# A helical minibinder against ribosomal protein uL10

The starting design is an 86-residue minibinder: GKKERDALFKRLAEQAQETMKDAMIQLKLVKYVDPDVFLELANKFLDVLDVILKNVGEAYRETGNQDAKQALKDVRATRKKVKGMM

Its target is large ribosomal subunit protein uL10: MNVNLEQKIREKSALVDSLAKEIKDYGSFLVFEYLGLTAEEISQLRSQLRKIDAKLVVHKNNILYRSLQKNGISCDEEIVGPNAILLSKNDISPFQNIAKLAKDKDFLKLKLAYFDNEIIKGDNLSLLATLGSKEDLLVRFSQTILSPLYKFAFMVKNIKSSE

Co-folded model of the target and the binder:
């Protein structure tokens, strides 16, 4: 094993440790596919995020994955494509900004978020883009939450001893 | 028969638990953005949780089903969490 390979391994491990510490210190994050943004758009986004005490970092997916594992955050789904991680100090507004941008730009794909000790993925990620519309929230909540729960309540009532 | 009824109940209870978990995530996000909408949704959620407690409680008293007992525990815990957010 030559010295250059050992140095590269240590450098990658240092990146993992550094990102893992930032994830813990900030407390909340959003991972998204960013390929398709122009260099100017990325620079403007970084500047805007600094003003609200948030940070945008780009790392190879292996470094992202290992940093999440160090924080005990399980990611069973493969994170593919070039991703950025947005770090936030328990403020949802940076996530909303990215979600609104993703609504207009199909190439921006939200992959995973962590907020208030909850892992957010799948359909709950698209919620971030709709948080400004009361009508959309009421419809979504009624159709996805209240209706299935009422169905459960009534199906239980109708389950009876059959002979 | 009883075996089929118990299997159906278990499947429905598992689906309900997943739905309640999703609801809690949605409520947490809404609370940070729109407290008035949050309160409206939280009250609607509490209403359905109370219906579940009544109906599942009756099923548990009639059958002794352990999945019904667990569902009651999960619903009570969720209800407490929702009230704590309000």

The binder lays helices 1 and 2 along a mostly hydrophobic helical stretch of the target, from L137 to I159. The end of binder helix 1 also reaches a neighbouring patch around target F115, I120 and L127. All structures and effects described here come from prediction, not measurement, and real binding may differ.

Each variant is made from the incumbent, the best design so far, and compared with it. Swaps always name binder residues.

## The central face and its neighbouring patch

Binder L41 rests on target L138 and F141, and binder F45 on target F141 and L149. Would a variant with L41->E and F45->N be a stronger or a weaker candidate?

Result: Far weaker, the prediction suggests, and the binder cannot be placed reliably. Polar groups probably pay too much to shed water against this oily surface, though the swaps' separate effects are unknown.

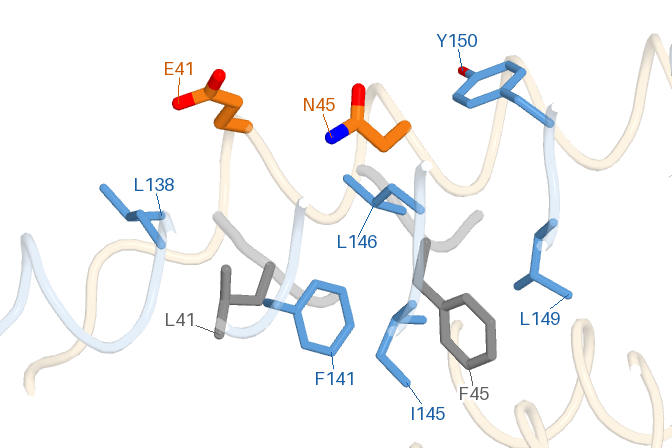
L41->E and F45->N, overlaid on the earlier pose near target L138, F141 and L149, with old side chains gray, new ones orange and target residues blue. Dashes in these pictures mark polar contacts in a single prediction; the text follows the consensus of the predictions, so the two can differ.

Binder V30, late in helix 1, touches target L137. Is the V30->L variant predicted to be the better binder?

Result: No, it is predicted comparable, and the start remains the incumbent. Leucine still meets L137, while binder L29 loses target L131. The extra carbon seems to buy nothing.

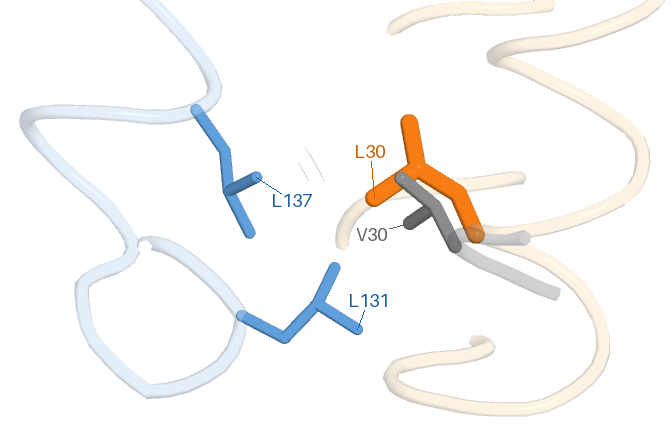
V30->L beside target L131 and L137.

Binder L12 in helix 1 lies against target F152 and M155, and binder V37 in helix 2 against target K134. Do L12->V and V37->M strengthen or weaken the complex?

Result: Neither, as modelled, so both are set aside. Each new residue keeps the old partners, although binder R5 loses target I159. These positions appear to tolerate some change in hydrophobic size.

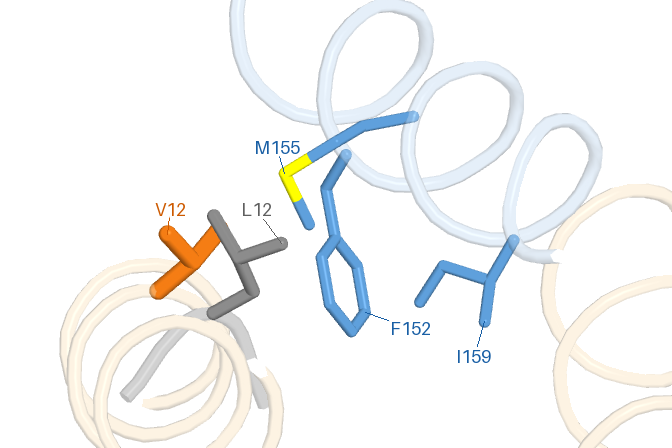
L12->V with target F152, M155 and I159.

In helix 1, binder A23 sits against target F141 and I145, while binder L29 nestles among target F115, I120, L127 and L131. How do A23->E and L29->D change affinity?

Result: They are predicted to lower it sharply, leaving no dependable binding arrangement. Burying carboxylates among hydrophobic side chains is the likely cost, and either swap or both could be responsible.

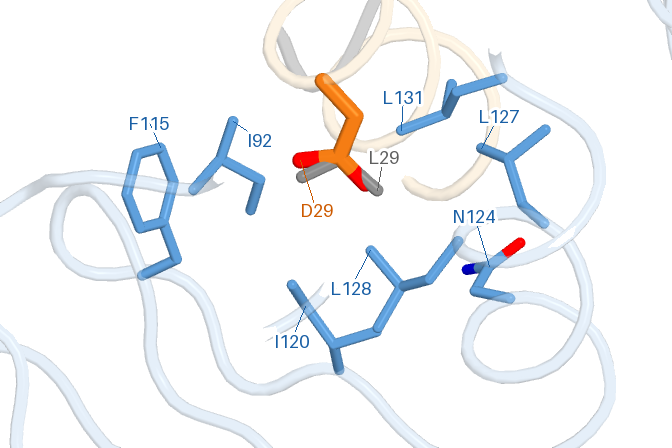
L29->D, overlaid on the earlier pose among target F115, I120, L127 and L131.

Binder A13 in helix 1 touches target F152. Plainly put, does A13->S help or harm binding?

Result: Neither, really, by the prediction, and alanine stays. Serine keeps the contact with the ring, probably because it is nearly as small.

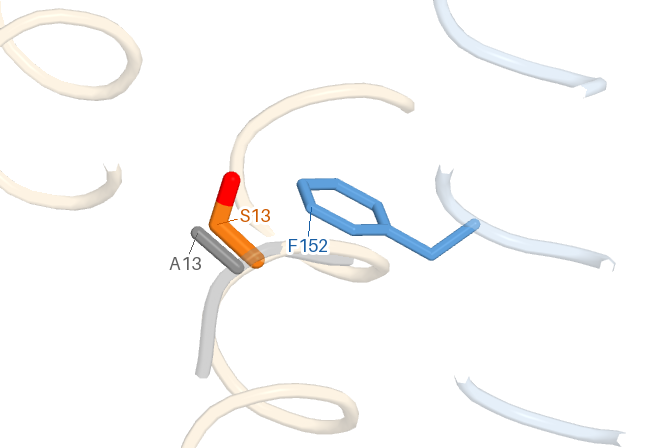
A13->S beside target F152.

Binder D22, midway along helix 1, hydrogen-bonds to target N124. Would D22->L make a stronger or a weaker candidate?

Result: Neither; it is computed to be equivalent and is not kept. Leucine gives up the bond and only grazes target N124 and I145. Binder R5 gains target E163, while binder F9 and L29 lose target F152 and L131, respectively. The hydrogen bond seems dispensable.

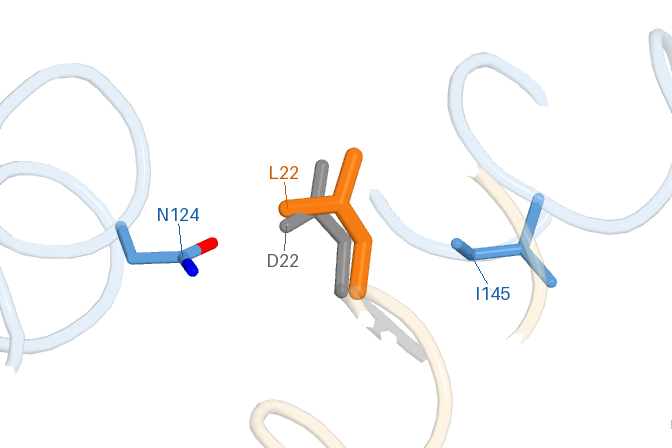
D22->L near target N124 and I145.

Binder L29 fills the patch around target F115 and L127, and binder F45 covers target F141 and L149. Is a variant with L29->V and F45->R predicted to bind better?

Result: No, it is predicted far worse, with no trustworthy placement, so the start is still the incumbent. Valine may be too short for its patch, and arginine brings charge to a nonpolar face. The pairing leaves their shares unresolved.

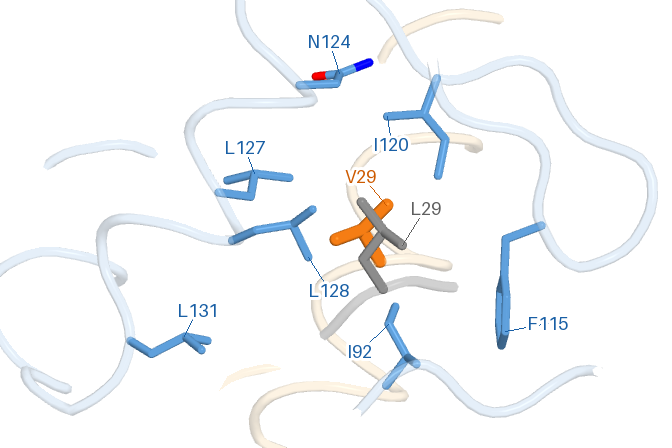
L29->V among target F115, I120, L127 and L131.

## Along the target's C-terminal helix

Binder A59 in helix 2 only just reaches target V156. Does A59->M strengthen or weaken the complex?

Result: It strengthens the modelled complex, and this variant becomes the incumbent. Methionine settles against V156, and farther away binder Q26 gains a hydrogen bond to target T144. The longer side chain plausibly covers hydrophobic surface that alanine leaves open.

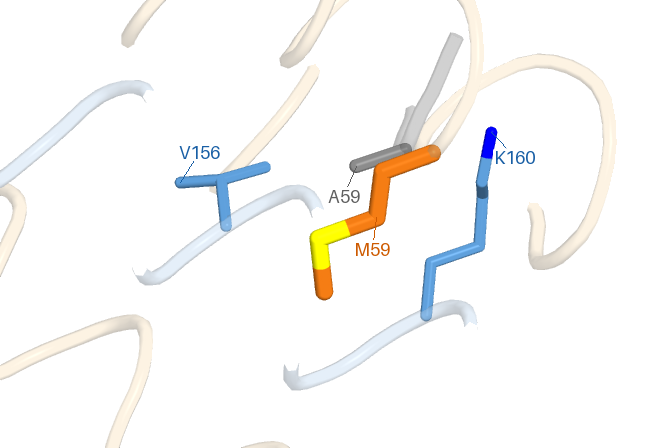
A59->M near target V156 and K160.

In this incumbent, binder V48 in helix 2 contacts target L149 and Y150. How does V48->M change affinity?

Result: Predicted affinity is about unchanged, so the swap is dropped. Methionine keeps both partners, but binder V51 loses target Y150 and binder K28 loses target D116. Added bulk may simply rearrange the packing here.

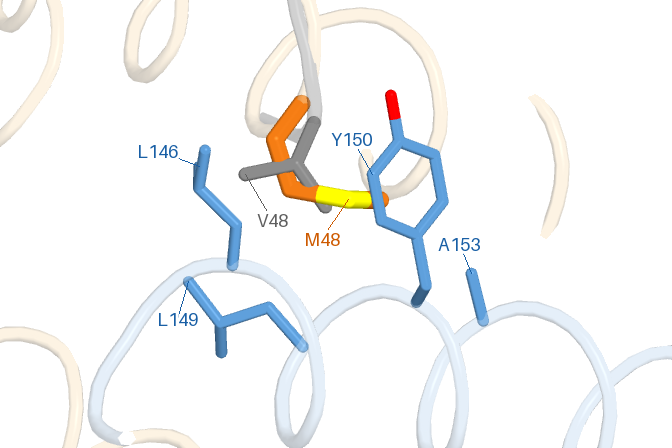
V48->M with target L146, L149, Y150 and A153.

On helix 1, binder L12 meets target F152 and M155, and binder V30 meets target L137. Do L12->V and V30->I help or harm binding?

Result: Neither is the expectation, and the incumbent stands. Both residues hold their contacts, consistent with the earlier tolerance of conservative swaps at these sites.

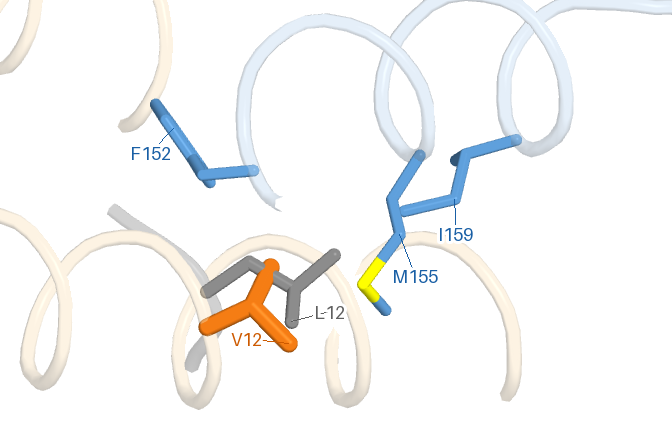
L12->V beside target F152, M155 and I159.

## The turn between the helices and the central face

Binder V33, at the end of helix 1, touches target L131, while binder V48 lies on target L149 and Y150. Would V33->S with V48->N make a stronger or a weaker candidate?

Result: Stronger, according to the prediction, and both join M59 in the incumbent. Serine retains L131, and asparagine adds target L146 to L149 and Y150. In the binder's turn, D34 now contacts target L137 and hydrogen-bonds to the backbone of target G132. Serine may let the turn sit closer, and asparagine may offer a useful polar group, but neither can be credited alone.

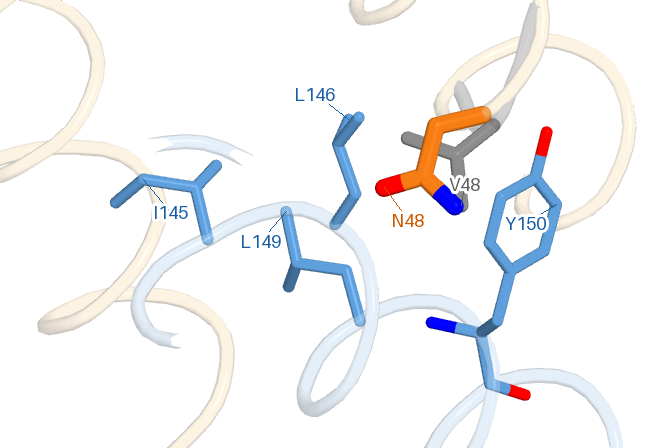
V48->N among target I145, L146, L149 and Y150.

Binder T19 in helix 1 leans on target I145 and L149, and binder M59 on target V156. Is a variant with T19->I and M59->L predicted to be the better binder?

Result: No, it is predicted comparable, so T19 and M59 stay. Isoleucine keeps threonine's partners, and leucine reaches target I159 as well as V156. Leucine may be an adequate substitute for methionine, though opposing effects could be cancelling.

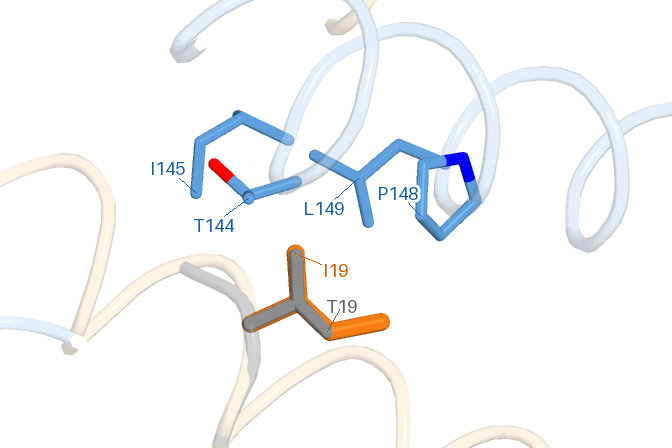
T19->I near target T144, I145, P148 and L149.

Binder Y32, near the turn, contacts F115 on a target strand. Does Y32->A strengthen or weaken the complex?

Result: It is predicted to strengthen it, and A32 enters the incumbent. Alanine touches target I92 as well as F115, while binder I25 gains target E118 and binder L29 gains target L128. Removing the bulky ring probably lets this end of helix 1 seat more snugly.

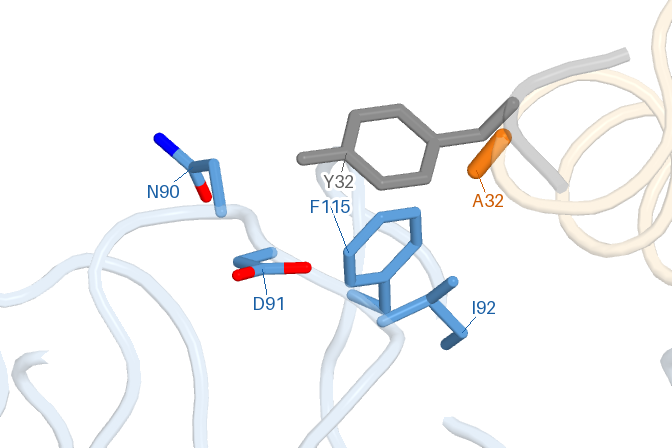
Y32->A with target N90, D91, I92 and F115.

## Opposite ends of the interface

Binder E40, early in helix 2, forms a salt bridge with target K134 and rests against target L138. How does E40->D change affinity?

Result: It leaves computed affinity about the same, and E40 is retained. The shorter aspartate loses the bridge and scarcely reaches L138, and binder I25 loses target N124. The bridge probably contributes little, as is common where water competes for the charges.

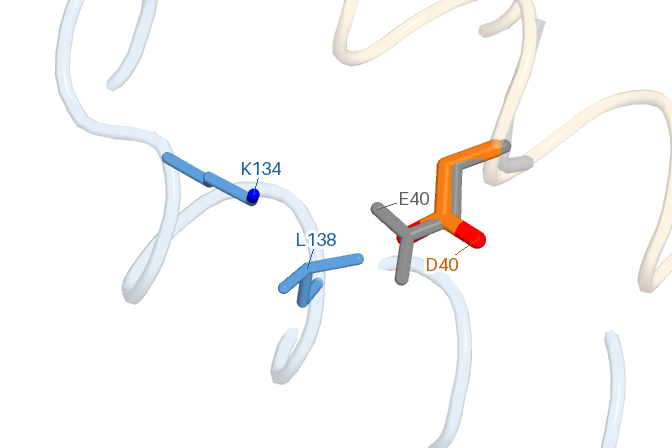
E40->D beside target K134 and L138.

Binder F9, early in helix 1, presses against target F152 and V156. In plain terms, does F9->D help or harm binding?

Result: It harms predicted binding greatly and is rejected. Aspartate merely brushes target F152 and M155. Binder L8, M20 and A23 lose target I159, L149 and I145, respectively. New contacts from binder Q26 to target T144 and binder A71 to target F152 do not compensate. Replacing the ring with a charge seems to disturb packing along much of helix 1.

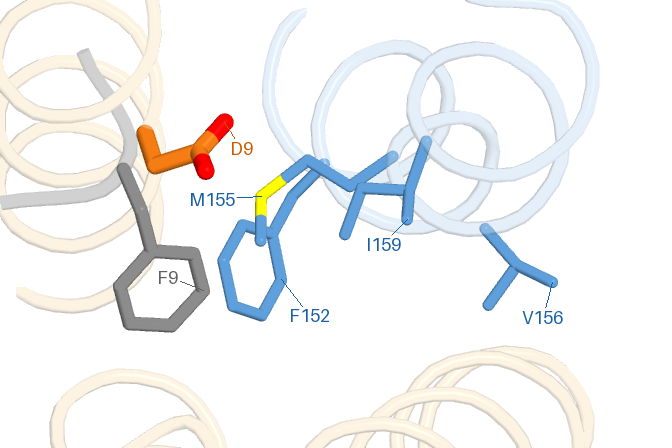
F9->D near target F152, M155, V156 and I159.

## The interface as a whole

The best design carries Y32->A, V33->S, V48->N and A59->M. It is predicted to bind far better than the start, with a confidently modelled interface.

Its sequence is: GKKERDALFKRLAEQAQETMKDAMIQLKLVKASDPDVFLELANKFLDNLDVILKNVGEMYRETGNQDAKQALKDVRATRKKVKGMM

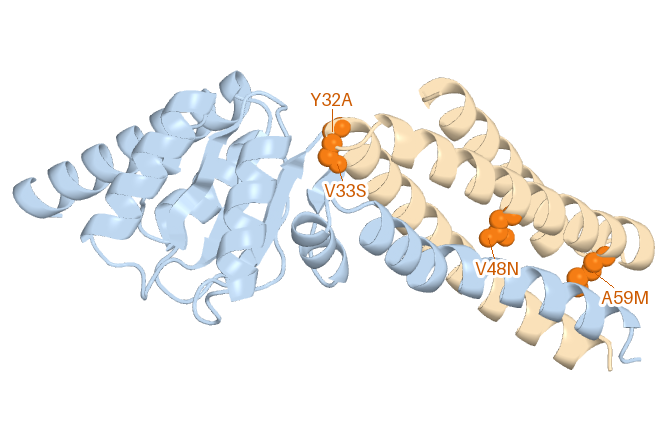
The final complex, with the target pale blue, the binder pale orange and side chains that differ from the start as orange spheres.

The predictions favor a continuous hydrophobic face on the binder. The clearest case is F9, whose ring meets target F152 and V156. Binder A23, L41 and F45 around target F141, and binder L29 in the patch by target F115, also appear to carry the interface, although that evidence comes from paired swaps. Charged replacements across this face are the main thing to avoid.

At the edges, the predictions favor matching size to the available space: a longer nonpolar side chain at binder position 59 to reach target V156, and a small one at position 32 against target I92 and F115. They also favor binder S33 and N48 together. In the final model N48 hydrogen-bonds to the backbone of target L146, suggesting that a neutral polar group can fit where it finds a partner.

Conservative changes at binder positions 12, 13, 30 and 37 make little predicted difference, as does giving up the polar contacts of binder D22 or E40.